Interviewer: The site has a phenylalanine on a loop, beside strands that carry more hydrophobic side chains. It belongs to a DUF4429 domain-containing protein from Erysipelotrichaceae, and the sequence may cover just one domain.

The target is: MFGKKKDKKYIVAGYLVNGIPEKENADLFITLQSDHIEIASNLDFKNKYCISINKITEIKNYSETEIEKIISQSAPGMIFGAATFGILGAMVGGRVKTKEKKTINNFLLIKYDDKEFVMKTTYLPSVNNFINEFFKIKPELNQPKTIEL

The starting design, a 92-residue minibinder, is: DEEEEEEEFEELAEELLKMMIKLFRNIDKLIDKLEKKVNKKDIEDLEELLDYLDFLFDEFKEAGAPKDKIKYIEGMGKKYKRKLKKLKKKAQ

Folding the sequences together gives this model.
């Protein structure tokens, strides 16, 4: 489709788990900017939030399988902090499926100033593109991570 | 397996469609407001909403959405972009 392609935008769509004062499961778009991540919480733009990139200490996408492994092998509160119960709740609430129909949830975690923002994401390739572009802005965070127990 | 993959794409496409339909409602409200009284802030908001729509539409197509639904969304997007163009001329 023809559209304007002057500036490529890196966006992730999904649903709030924890980290801003909005309704649980609110529809979100997050957009990567040069110095912050903008969060548009409701599609009518009543509220916008910003996370300054200089405050971000971690950004990572976790599959539900990875989270289950963390829960079984470690204290998930050490990784997810205050968002832990929100993630667990979203995993349980998102699993109301028959045996033949199972959705694998992914969760994007952003840590900043000892706080956490977490959203459930819809489309993994967009998340990967977003994170890869983030690491171009803040390359010091692009290191292999080992989850400490 | 192929059946499991088709079901997963179908579910993703339906989820993306739901998000786009909510976006249509917000775009319609903003266009109605702008048609009564043009202002720069609301035009910028409309442009941002259309950027989100283009983003979701790209994901919708990549998710393997049915052609009839792709054509429907494409028509809505073209309609909204034509309305935006007219509104920007009024704002000059």
């Amino acid at each position: 489709m023809f559209g304007k392609k002057k500036d490529k935008k890196y966006i992730v769509a999904g649903y709030l788990v924890n980290g801003i004062p909005e309704k649980e499961n609110a529809d979100l778009f997050i957009t990567l900017q040069s110095d912050h991540i903008e969060i548009a919480s409701n599609l009518d733009f009543k509220n916008k939030y910003c996370i300054s990139i200089n405050k971000i200490t971690e950004i990572k996408n976790y599959s539900e399988t990875e989270i289950e492994k963390i829960i079984s092998q470690s204290a998930p509160g050490m990784i997810f902090g205050a968002a832990t119960f929100g993630i667990l709740g979203a995993m349980v609430g998102g699993r109301v499926k028959t045996k033949e129909k199972k959705t694998i949830n992914n969760f994007l975690l952003i840590k900043y100033d000892d706080k956490e923002f977490v959203m459930k994401t819809t489309y993994l390739p967009s998340v990967n593109n977003f994170i890869n572009e983030f690491f171009k802005i803040k390359p010091e965070l692009n290191q292999p991570k080992t989850i400490e127990l | 397996d192929e059946e499991e993959e088709e079901e997963e794409f179908e579910e993703l496409a339906e989820e993306l469609l739901k998000m786009m339909i909510k976006l249509f409602r917000n775009i319609d409200k903003l266009i109605d407001k702008l048609e009564k009284k043009v202002n720069k802030k609301d035009i910028e908001d409309l442009e941002e909403l259309l950027d989100y729509l283009d983003f979701l539409f790209d994901e919708f197509k990549e998710a393997g959405a049915p052609k009839d639904k792709i054509k429907y969304i494409e028509g809505m997007g073209k309609k909204y972009k034509r309305k935006l163009k007219k509104l920007k001329k009024k704002a000059q």

How do they meet?

Designer: All the structures and binding changes here come from computation, not measurement. The binder's first helix runs past the target's Y15, D27 and L43. Its second lies against the target's I11, F29 and that phenylalanine, F45, and both reach the target's Y123.

Interviewer: The first round is N26I. The binder's N26, in helix 1, rests against the target's L43. Positive, negative or null for affinity?

Designer: Strongly negative, by prediction. The complex no longer settles into a reliable arrangement, so there are no new contacts to read. A branched, nonpolar side chain may fit poorly beside this loop, but that is a guess.

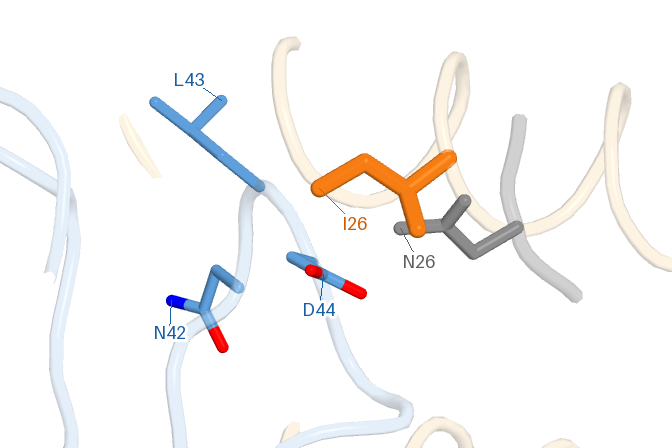
N26I near the target's N42, L43 and D44, with the old side chain gray, the new one orange and target residues blue. Throughout, dashed lines are the polar contacts of just the one model drawn; the discussion ignores those that don't recur across predictions.

Interviewer: The binder's K22, also in helix 1, forms a salt bridge with the target's D27. Does K22R gain affinity?

Designer: Yes, predicted affinity improves, and this becomes the running best. Arginine keeps the bridge, packs against D27 and hydrogen-bonds to the target's Y15. Its broad guanidinium group probably lets it serve both partners. Nearby, the binder's N26 gains a hydrogen bond to the target's N42 backbone.

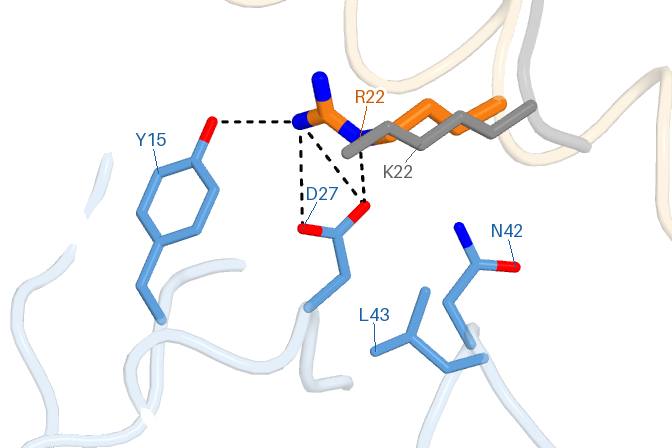
K22R with the target's Y15, D27, N42 and L43.

Interviewer: In helix 2, the binder's E59 lies against the target's Y123 and hydrogen-bonds to its S126. What is your verdict on E59R?

Designer: Unfavourable; modelled binding goes down, so E59 stays. Arginine still touches Y123 but loses the S126 bond, and the binder's R22 loses its bond to Y15. The serine probably needs an acceptor here, which arginine's side chain cannot supply.

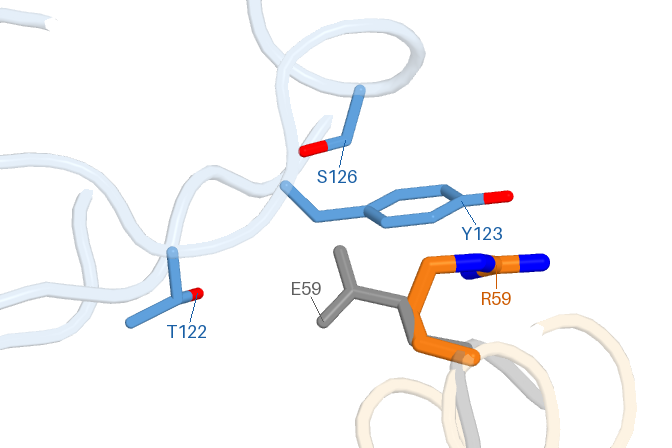
E59R with the target's T122, Y123 and S126.

Interviewer: The binder's E11, early in helix 1, touches the target's K101 and K102 and hydrogen-bonds to its T103 backbone. What happens with E11K?

Designer: Binding is predicted to stay level, and E11 remains. Lysine only grazes the target's E100 and K102, while the binder's E8 picks up the target's I104. The glutamate's contacts seem dispensable.

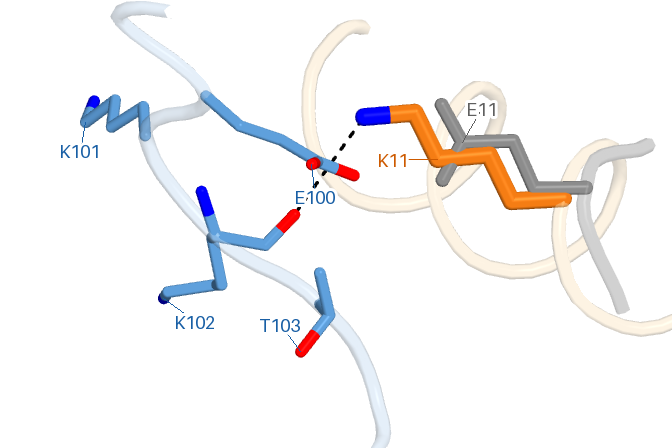
E11K with the target's E100, K101, K102 and T103.

Interviewer: The binder's D45, in helix 2, sits against the target's F45. How do you rate D45Y?

Designer: Null, the prediction says, so it is dropped. Tyrosine lies against the target's K46 instead, and the binder's E48 loses touch with F45. The new ring apparently just trades one contact for another.

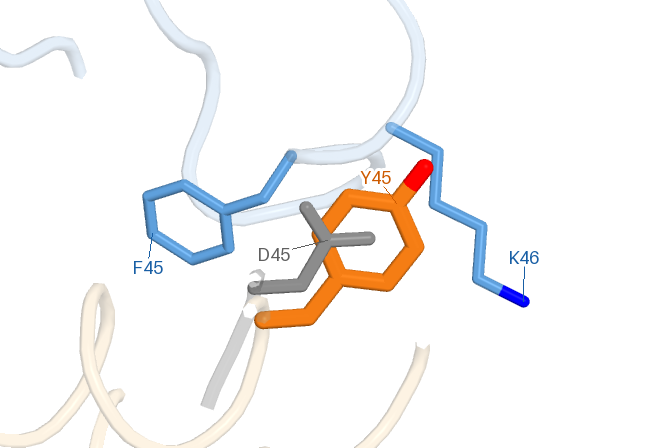
D45Y with the target's F45 and K46.

Interviewer: One turn along, the binder's L49 also meets the target's F45. Is L49A a gain?

Designer: No, computed affinity is about the same, and leucine stays. Alanine still reaches F45, and the binder's L23 now touches it too, perhaps compensating. Several contacts with the target's F2 disappear at no evident cost.

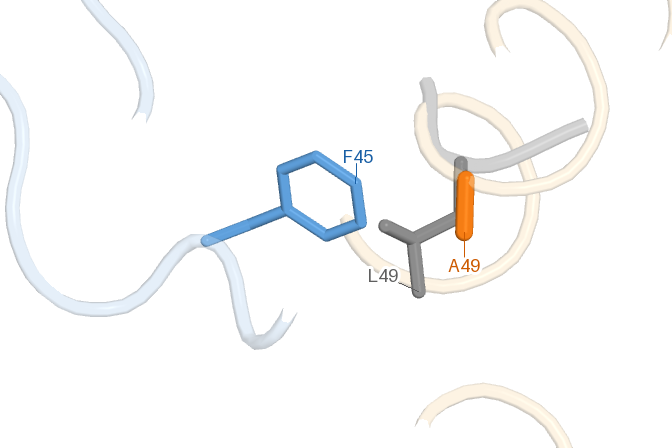
L49A with the target's F45.

Interviewer: Back in helix 1, the binder's L12 leans on the target's Y123. Your verdict on L12I?

Designer: Favourable; predicted binding goes up, and L12I joins K22R in the running best. Isoleucine touches the target's I104 as well as Y123, though the binder's F55 loses contact with the target's S126. Branching closer to the backbone may suit this spot; the extra contact need not be the cause.

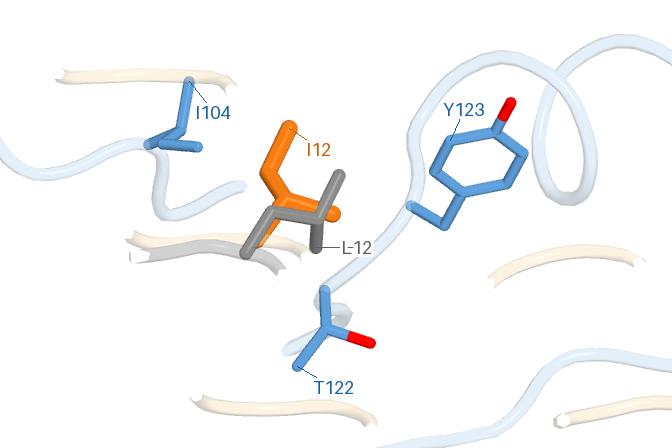
L12I with the target's I104, T122 and Y123.

Interviewer: The binder's E8, a turn earlier, rests on the target's I104. What does E8R do?

Designer: Modelled binding holds steady, so E8 is kept. Arginine rests on I104 too. The contact probably uses the side chain's hydrocarbon stem, leaving the charge unimportant.

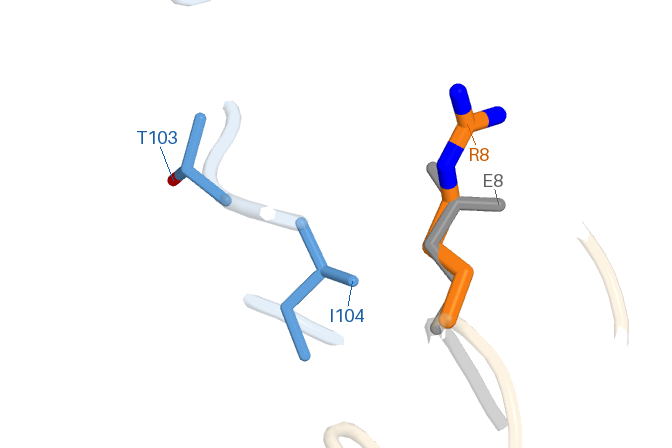
E8R with the target's T103 and I104.

Interviewer: The binder's G77, in helix 3, has no lasting contact with the target. Positive, negative or null for G77E?

Designer: Null in the prediction, and it is not carried forward. Glutamate finds no stable partner on the target either. It generally suits a helix better than glycine, but no binding benefit shows.

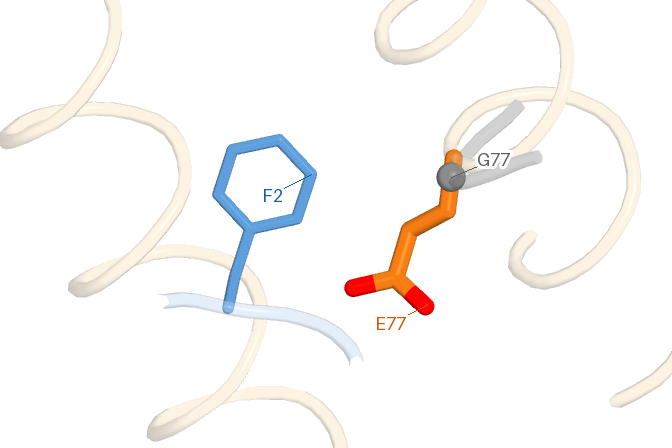
G77E with the target's F2.

Interviewer: The binder's R22 bonds to the target's Y15 and pairs with its D27. Does R22N raise affinity?

Designer: No, it is predicted to reduce affinity, so arginine stays. Asparagine hydrogen-bonds to D27, but the salt bridge and the Y15 bond are gone. It is probably missing both the charge and the reach.

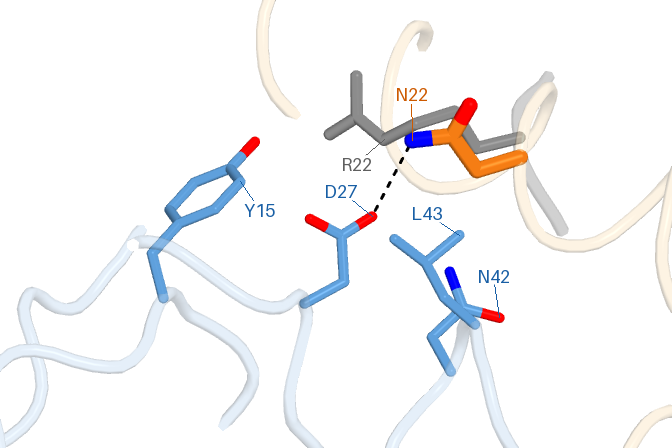
R22N with the target's Y15, D27, N42 and L43.

Interviewer: The binder's N26 now touches the target's L43 and bonds to its N42 backbone. What verdict does N26Q get?

Designer: Neutral; computed binding is flat, and N26 remains. Glutamine keeps the L43 contact without the backbone bond, so that bond looks optional. Set beside isoleucine, this suggests the position prefers a polar side chain with no branch next to the backbone.

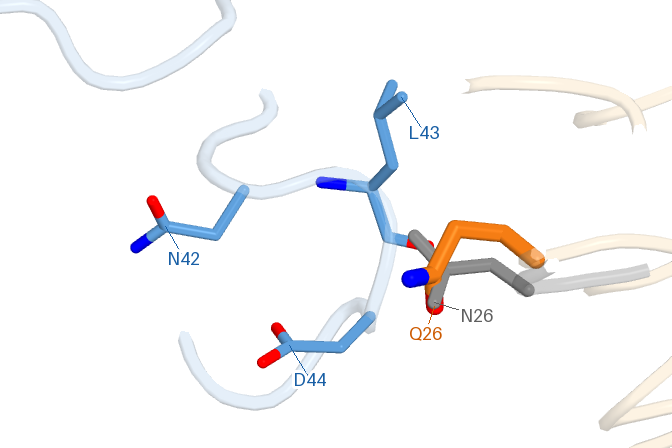
N26Q with the target's N42, L43 and D44.

Interviewer: The binder's D54, in helix 2, just brushes the target's F2 and G3. What happens with D54E?

Designer: Binding is expected to stay level, so the mutation is left out. The longer glutamate packs against F2 and forms a salt bridge with the target's K6, while the binder's Y52 shifts from the target's F45 to L43. The target's N-terminal stretch may be too mobile for those contacts to count.

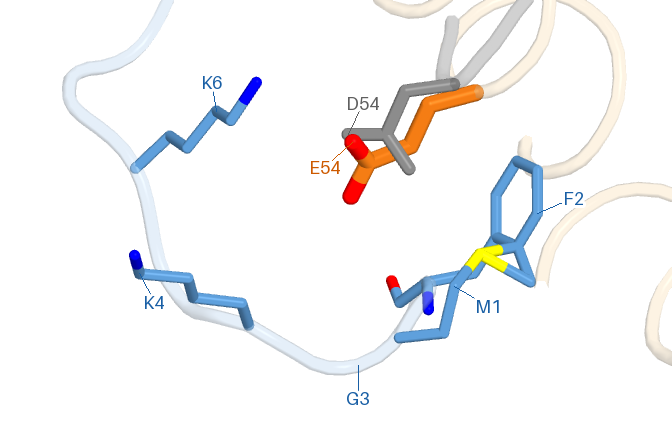
D54E with the target's M1, F2, G3, K4 and K6.

Interviewer: Take the binder's R22 again, engaged with the target's Y15 and D27. How do you rate R22E?

Designer: Negative, by prediction, and R22 is retained. Glutamate loses both interactions and hardly reaches the target's D27 and N42. Placing one acid near another probably causes repulsion.

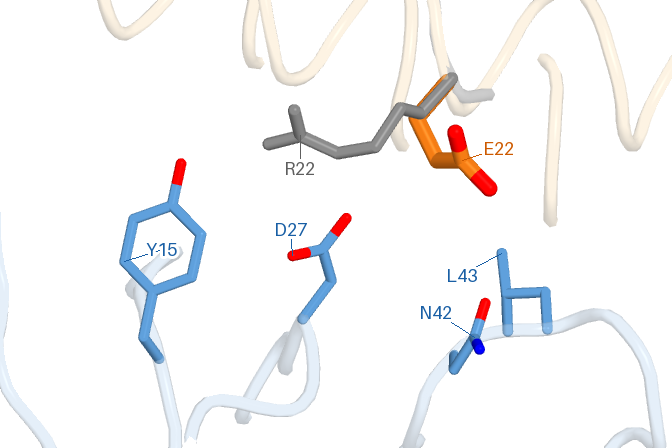
R22E with the target's Y15, D27, N42 and L43.

Interviewer: The binder's E59 still touches the target's Y123 and bonds to its S126. Is E59I a gain?

Designer: No, predicted affinity falls sharply, so glutamate stays. Isoleucine keeps the Y123 contact but cannot bond to S126, and the binder's R22 stops packing against D27. Both replacements here lose the serine bond, which suggests it matters. The contacts don't settle why isoleucine costs so much.

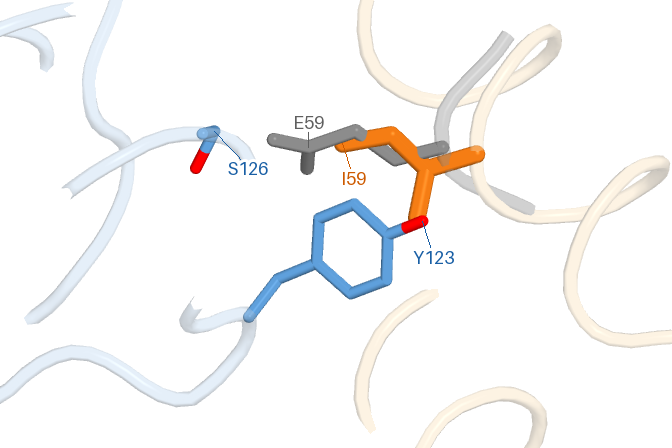
E59I with the target's Y123 and S126.

Interviewer: The binder's I12 touches the target's I104 and Y123. Your verdict on I12V?

Designer: Neutral; modelled binding is flat, and isoleucine stays. Valine keeps Y123 but loses I104, so that contact is unlikely to explain isoleucine's edge over leucine. The early branch that valine and isoleucine share is a better candidate.

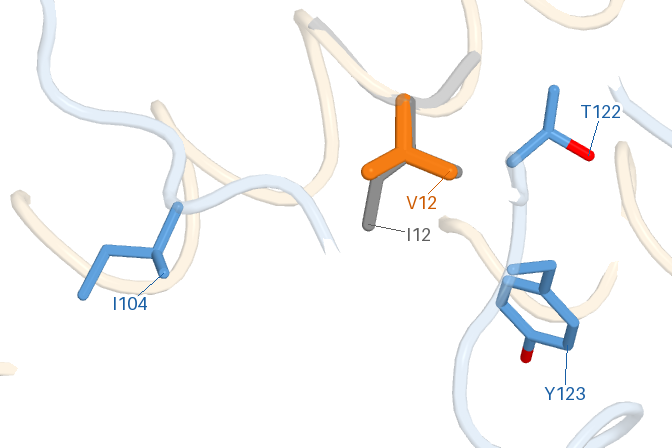
I12V with the target's I104, T122 and Y123.

Interviewer: Which design is best overall?

Designer: The one carrying L12I+K22R, predicted to bind better than the start, with a confidently modelled interface.

Its sequence is: DEEEEEEEFEEIAEELLKMMIRLFRNIDKLIDKLEKKVNKKDIEDLEELLDYLDFLFDEFKEAGAPKDKIKYIEGMGKKYKRKLKKLKKKAQ

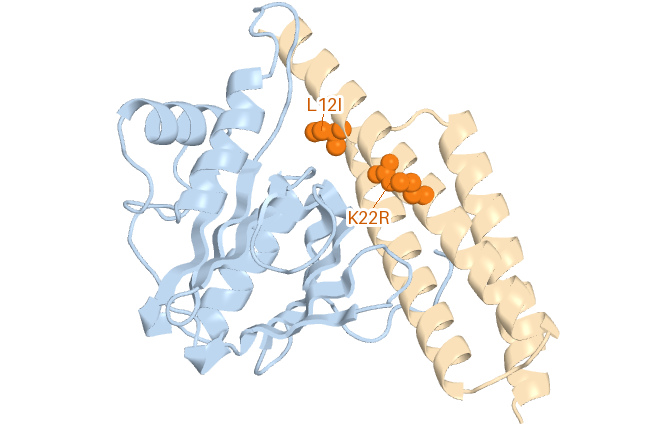
The whole final complex, with the target pale blue, the binder pale orange and the side chains changed by L12I+K22R as orange spheres.

Interviewer: So what does this target want from a binder?

Designer: The predictions favor arginine at binder position 22, spanning the target's D27 and Y15, and glutamate at 59, accepting a hydrogen bond from the target's S126. They favor isoleucine or valine at 12, against the target's Y123, and asparagine or glutamine at 26, beside its L43.

The binder's M19, L23, Y52, F55 and L56 supply hydrophobic packing, with Y52 covering the target's I11, F29, A40 and F45, though no round tests them. Binder positions 8, 11, 45, 49, 54 and 77 tolerate the mutations tried, without a predicted gain.

The predictions argue against a short neutral or an acidic side chain at 22, arginine at 59 and, most strongly, isoleucine at either 26 or 59.